The target was RNA pyrophosphohydrolase from Rickettsia conorii, an enzyme that removes pyrophosphate from the 5′ end of RNA. Its site spanned helices, strands and loops, mixing hydrophobic side chains with polar groups and several lysines.

Target sequence: MSNSSKKHLDLPYRPGVGMMILNANNHIFVGKRIDTKISAWQMPQGGIVPGETPSIAAMREMLEEIGSDKGYIIAESKFWYSYDVPSFLIPKLWNGNFRGQKQRWFLIRFTGNNEDININTSNPEFDQWRWASLDELLSIIIPFKRKLYQAVVKEFESLIQ

Starting minibinder, 63 residues: MLKINHEIDGELVEFEEKEKDDDDIYLFATTDDGTEYVAILTKDEDGNFDNYYLFSVDNFGLY

Modelled complex:
Amino acid sequence: MSNSSKKHLDLPYRPGVGMMILNANNHIFVGKRIDTKISAWQMPQGGIVPGETPSIAAMREMLEEIGSDKGYIIAESKFWYSYDVPSFLIPKLWNGNFRGQKQRWFLIRFTGNNEDININTSNPEFDQWRWASLDELLSIIIPFKRKLYQAVVKEFESLIQ
Amino acid sequence: MLKINHEIDGELVEFEEKEKDDDDIYLFATTDDGTEYVAILTKDEDGNFDNYYLFSVDNFGLY
């Protein structure tokens, strides 16, 4: 490894949360990112602010990203799931303080109606949304998150009944 | 080093490879107004690097 790569290995991960949100048919909420040339879908996620527990952050991020907090947490992941950002991007992101993100994941039962969902929020991240079946999820998501999503689905799939 | 050209808001911008792992190639460019962009080439189902994503560095936190 180069000296610059070794320097970045000393940096911490930025803490965040991710949300696998299920409708009544056990389909999963995904949003299409505003800024992509190819349709790429992802589940909602965001950072944990200082003083928040991960569960509080998950419900706050759900409200911020899909416009509704109508739901309850079925499960919190047993593990932090992490990924590194490319090393050349580290100085450009989060003031250079983080090597990547670590995320606690939450399985959430949505209890609202489709009319309660509003992705046109104050800081929108998505320009479309839909319910995806579990079978299609890994084929439609942003490719560099596929390994992380595989691990999350593996942890939660027995709870999706 | 891999280079690709892509049009952003009417400006033809040259992206240069900065980093590569087994699955992805990361390229970087700066437009004339100083906005920084990342392009990510990734393998399609056939193993070819034909799919790509383009976003500004400011939007990278949407991951």

All structures and binding outcomes described here were computed rather than measured. Substitutions always refer to the binder.

## Step 1: F60M

The binder's helical Phe60 lay against target Val85, Pro86, Leu89 and Leu93. With methionine there, the design ranked about the same, and the start remained the current lead. Met60 kept both leucines and reached target Phe144, suggesting that a flexible hydrophobic chain could stand in for the ring.

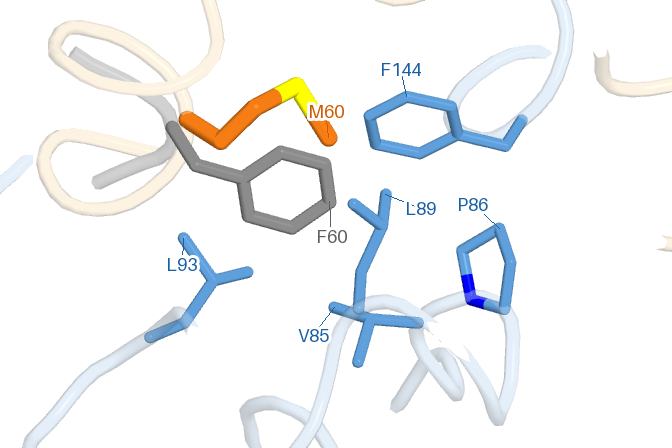
F60M beside target Val85, Pro86, Leu89, Leu93 and Phe144, with the old side chain gray, the new one orange and target residues blue. Here and below, any dashes link polar atoms that lie close in one sampled model; only those that persist from model to model count as bonds in the text.

## Step 2: D23N, N51S, V57D, N59Y

In the binder's helix, Val57 touched target Leu89 and Lys92, while Asn59 met target Arg33 and Asp35. Binder Asp23 grazed target Lys147, and Asn51 had no steady partner. The ranking hardly moved, and the set was dropped. Asp57 lost the valine's contacts, while Tyr59 rested on target Ile34 and Asp35, so losses and gains may have cancelled.

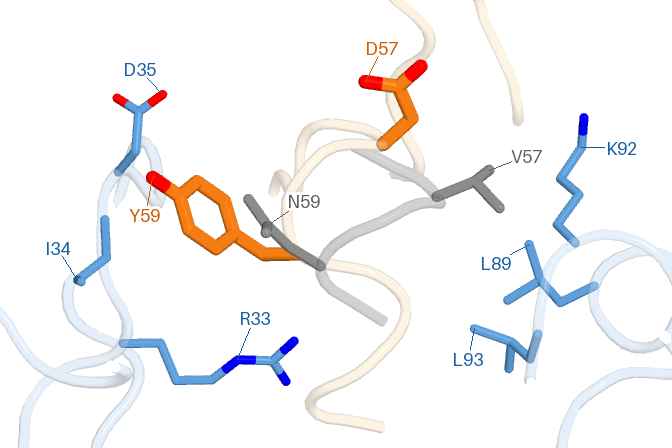
N59Y and V57D with target Arg33, Ile34, Asp35, Leu89 and Lys92.

## Step 3: Y53W, N59K, F60I, L62D

Besides Asn59 and Phe60, this step replaced binder Tyr53, on target Pro143, and Leu62, which skimmed target Arg33, Gln42 and Glu125. Predicted binding was similar, leaving the current lead in place. Trp53 spread onto target Ile141 and Ile142, perhaps offsetting a loosely seated Ile60 and repulsion between binder Asp62 and target Glu125.

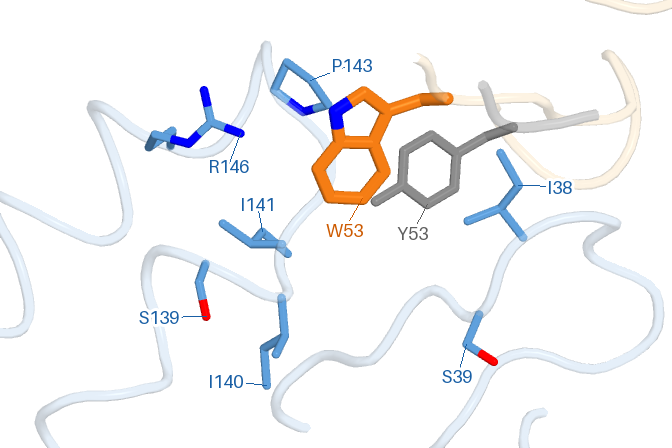
Y53W with target Ile38, Ile141, Pro143 and Arg146.

## Step 4: N59A, L62K, Y63F

The binder's terminal Tyr63 leaned on target Arg33 and Lys145, with backbone hydrogen bonds to Gln45 and Lys145. It was replaced along with Asn59, beside target Asp35, and the lightly engaged Leu62. This design was expected to be a stronger binder and became the current lead.

Phe63 settled against target Arg33, Gln42, Ile142 and Phe144, adding backbone bonds to Tyr83 and Gln101. The Lys62 backbone bonded to target Arg33 and Gln45, and that of binder Gly61 to target Trp94. A better seated C-terminus probably helped, though this step could not apportion the credit.

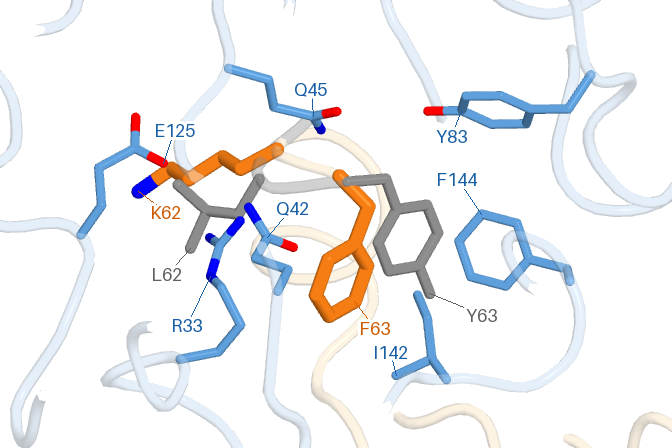
Y63F and L62K among target Arg33, Gln42, Gln45, Tyr83, Glu125, Ile142 and Phe144.

## Step 5: E19H

Glu19, on the binder's second strand, touched target Pro86, Ser87 and Phe88 and hydrogen-bonded to the latter two. Histidine ranked level with it and was not kept. His19 retained Pro86 and Phe88 without the hydrogen bonds, implying that those bonds contributed little.

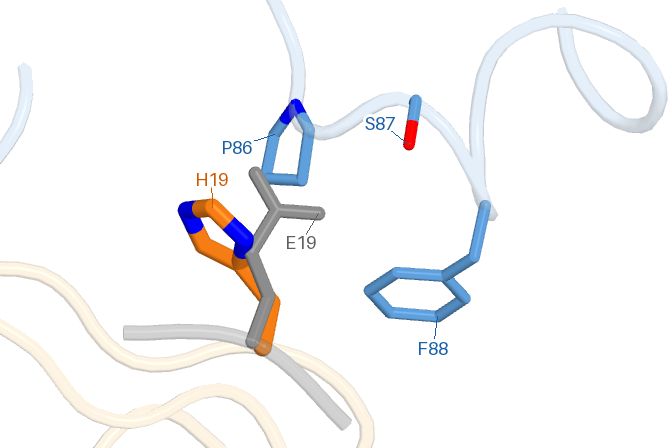
E19H beside target Pro86, Ser87 and Phe88.

## Step 6: F28E, D58N, G61M

Phe28, on the binder's third strand, covered target Phe88 and Lys92. In the helix, Asp58 brushed target Asp35 and Gly61 bonded to target Trp94. The variant ranked lower and was discarded. Glu28 formed a salt bridge with Lys92, but Met61 lost the Trp94 bond. Either a charge beside the hydrophobic patch or bulk in place of glycine could have been responsible.

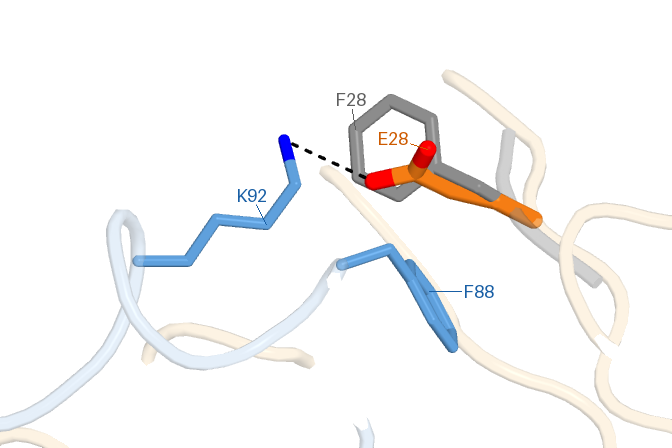
F28E with target Phe88 and Lys92.

## Step 7: E19D, F28H

Binder Glu19 and Phe28 both rested on target Phe88. Replacing them gave what was expected to be a weaker binder, so neither substitution was retained. Both new residues kept Phe88 but lost their other partners. Since Glu19's hydrogen bonds had seemed dispensable, the more polar position 28 was a plausible cause, though it was not isolated.

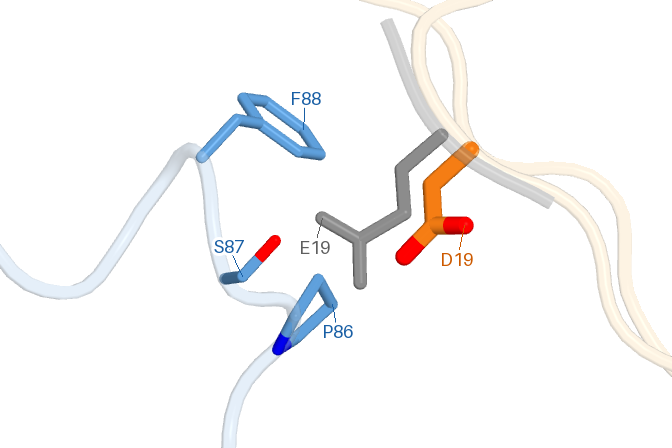
E19D near target Pro86, Ser87 and Phe88.

## Step 8: F28L, Y37R, Y52W, F63K

Binder Tyr37 and Tyr52 touched target Lys37 and Ile38, respectively, while Phe28 sat on target Phe88 and Phe63 near target Phe144. The rank was essentially unchanged, and the current lead stood. The binder shifted position, with Leu28 still on Phe88 and Lys63 only grazing target Arg14. The contacts did not explain why losing the terminal network cost so little.

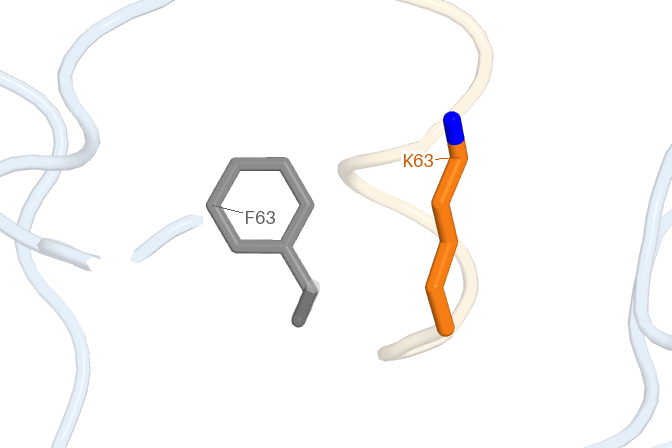
F63K, with the old binder laid onto the new pose and no target residue close enough to draw.

## Step 9: I8Y, Y26F, Y37N, Y53H

On the binder's strands, Ile8 and Tyr37 met target Lys37, Tyr26 met target Pro86 and Phe88, and Tyr53 met target Pro143. The result ranked alongside the current lead and was set aside. Phe26 added target Phe144 and His53 bonded to the backbone of target Ser39, possibly balancing the loss of binder Asp9's salt bridge to Lys37.

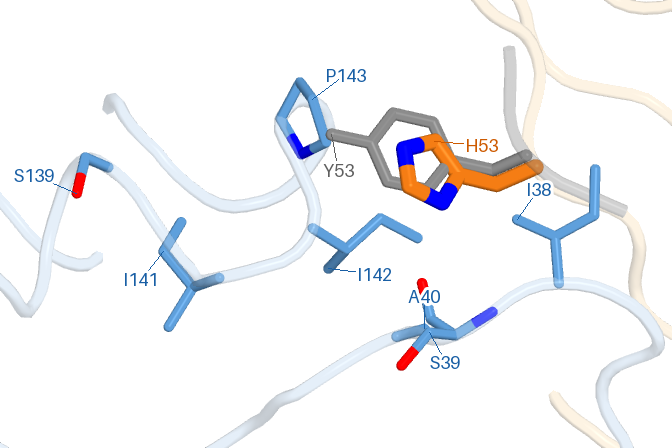
Y53H with target Ser39, Ala40, Ile142 and Pro143.

## Step 10: E36Y, A59T, G61D, F63L

Binder Glu36 formed a salt bridge with target Lys92, Ala59 and Gly61 bonded to target Asp35 and Trp94, and Phe63 held the terminal network. This combination ranked far lower and was rejected. The salt bridge and the Trp94 bond disappeared, and Leu63 lost target Gln42, Gln101 and Ile142. The damage may have been cumulative.

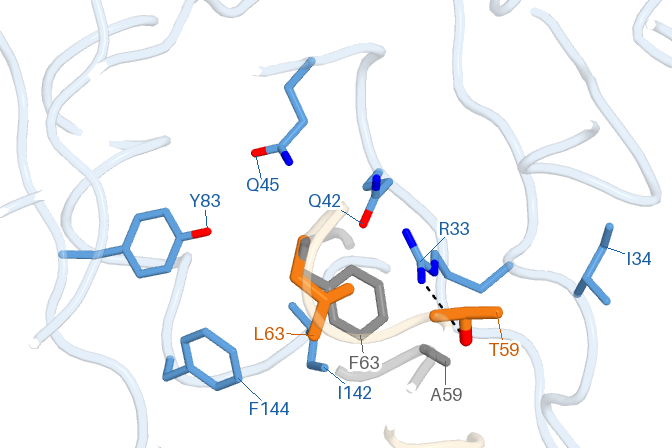
F63L and A59T among target Arg33, Gln42, Gln45, Tyr83, Ile142 and Phe144.

## Step 11: F55M

Phe55, on the binder's fifth strand, contacted target Thr36, Ala40 and Ile142. Methionine ranked higher and was carried forward. Met55 kept only Thr36, but binder Phe63 now reached both Thr36 and Ala40. The slimmer chain probably made room for the terminal ring.

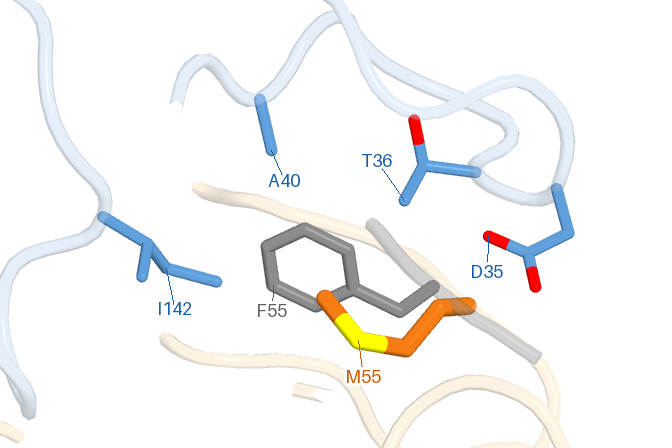
F55M beside target Asp35, Thr36, Ala40 and Ile142.

## Step 12: I8V, T31A, N51M, Y52T

Binder Ile8 brushed target Lys37 and Tyr52 lay on target Ile38, while Thr31 and Asn51 lacked steady partners. Expected to be a stronger binder, the variant became the current lead. Val8 closed in on Lys37, and Met51 took over Ile38 as Thr52 largely withdrew. Better nonpolar contact with this target loop was a likely reason, although no substitution was tested alone.

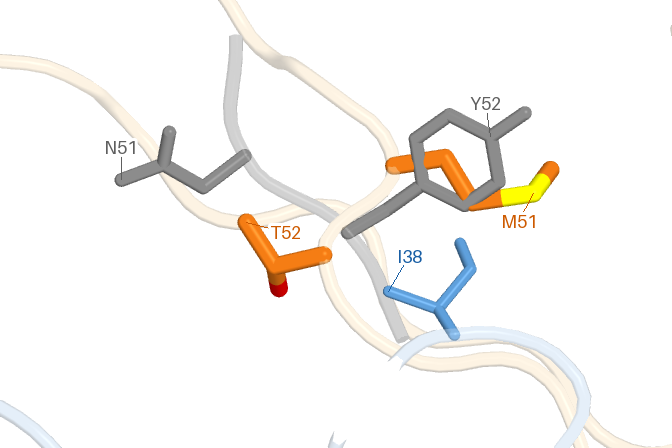
Y52T and N51M around target Ile38.

## Step 13: V57Y

The binder's helical Val57 sat against target Leu89 and Lys92. With tyrosine, the design was expected to be a much weaker binder and was dropped. Tyr57 kept both partners, but binder Gly61 lost its bond to target Trp94, Tyr53 its bond to target Ile142, and Phe60 its contact with target Val85. Aspartate had been tolerated in step 2, so bulk seemed the likelier problem than polarity.

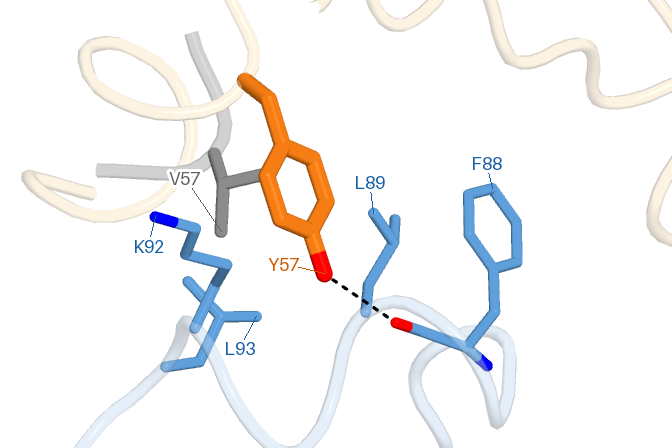
V57Y with target Phe88, Leu89, Lys92 and Leu93.

## Step 14: K62L

Binder Lys62 bonded through its backbone to target Arg33. Restoring leucine ranked lower, so lysine stayed. Leu62 made the same bond, leaving the drop unexplained by contacts. The reversal did suggest that L62K had contributed in step 4, perhaps through attraction to nearby target Glu125.

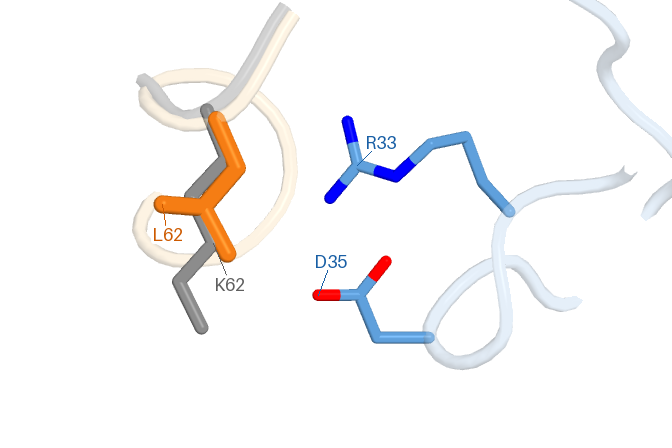
K62L near target Arg33 and Asp35.

## Step 15: E19H, Y53A

Binder Tyr53 now lay against target Ala40, Ile142 and Pro143 and bonded to the backbone of Ile141 and Ile142. Binder Glu19 still bonded to target Ser87 and Phe88. The pair ranked higher, and both entered the current lead.

Ala53 touched only Ile142, and His19 again gave up the hydrogen bonds. Elsewhere, binder Asp23 gained a salt bridge to target Lys147, and Val57 reached target Leu93. Because E19H alone had been neutral in an earlier background, the smaller residue 53 may have let the binder settle better.

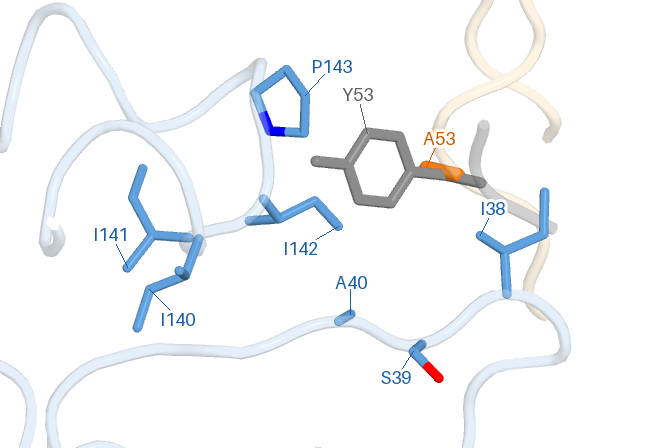
Y53A with target Ala40, Ile141, Ile142 and Pro143.

## Step 16: T42H, G61A

Thr42, on the binder's fourth strand, touched target Pro143, and Gly61 bonded to target Trp94. Predicted binding held steady, and the pair was not adopted. Both contacts survived, suggesting that position 61 had room for a methyl group, whereas the methionine and aspartate variants had lost the bond.

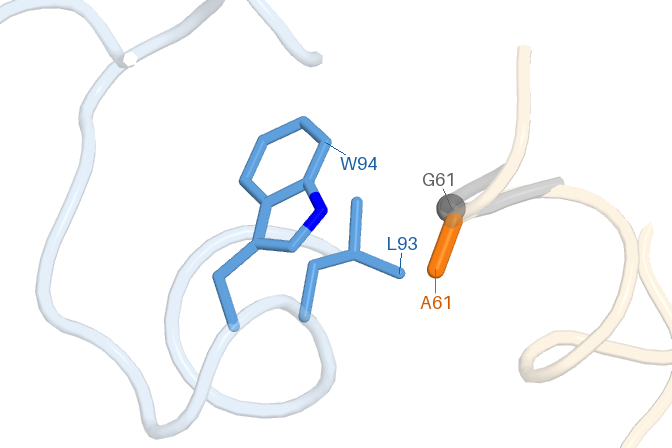
G61A beside target Leu93 and Trp94.

## Step 17: D24E, T42H, F60Y, F63Q

Binder Asp24 grazed target Phe144, Thr42 met target Pro143, Phe60 occupied the patch around target Leu89, and Phe63 held the terminal network. The design ranked about even, leaving the current lead unchanged. Tyr60 kept the same partners and Glu24 rested on Phe144. Gln63 made fewer contacts but retained backbone bonds to target Gln45 and Gln101, hinting that the ring was not essential.

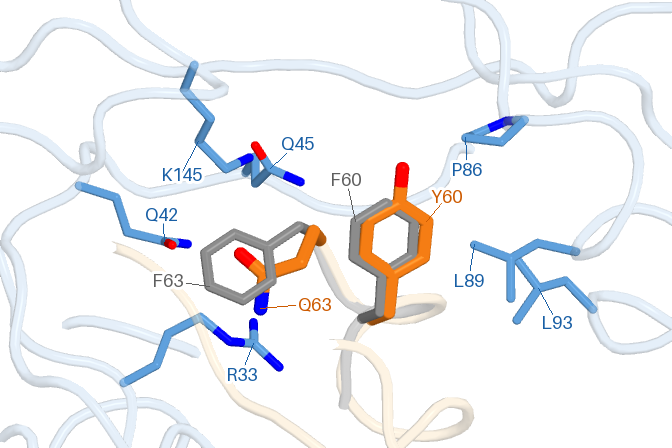
F63Q and F60Y among target Arg33, Gln45, Leu89, Leu93 and Lys145.

## The resulting design

The best design came from step 15 and ranked far higher than the start, with a confidently predicted interface. It carried I8V, E19H, T31A, N51M, Y52T, Y53A, F55M, N59A, L62K and Y63F.

Final sequence: MLKINHEVDGELVEFEEKHKDDDDIYLFATADDGTEYVAILTKDEDGNFDMTALMSVDAFGKF

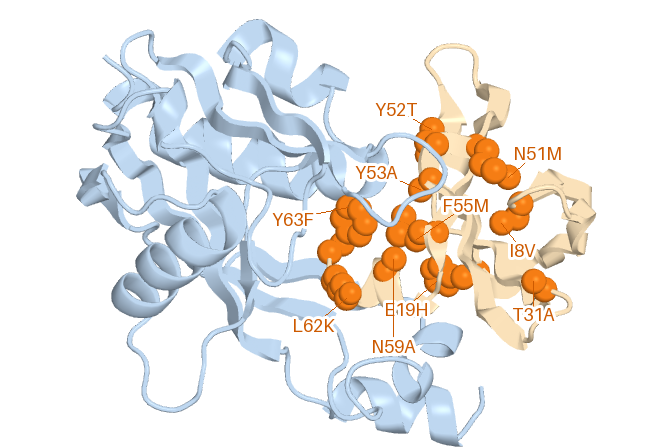
The whole final complex, with the target pale blue, the binder pale orange and side chains that differ from the start as orange spheres.

## What the predictions favored

The binder's helix and C-terminus carried much of the modelled interface. The predictions favored compact valine at 57, a hydrophobic or aromatic residue at 60 against target Leu89 and Leu93, glycine or alanine at 61, and lysine at 62. Phenylalanine at 63 combined broad side-chain contact with backbone bonds to target Gln45, Tyr83, Gln101 and Lys145, although glutamine and lysine were tolerated in combinations.

Along the binder's strands, the favored pattern placed aromatic or hydrophobic residues at 26 and 28 on target Phe88, Met51 and Leu54 on target Ile38, a small residue at 53 and flexible methionine at 55. Binder Asp9, Asp23 and Glu36 paired with target Lys37, Lys147 and Lys92, respectively.

The clearest things to avoid were tyrosine at 57 and leucine at 62. Polar residues at 28, side chains larger than alanine at 61 and loss of the acid at 36 also appeared in lower-ranked designs, though only alongside other substitutions.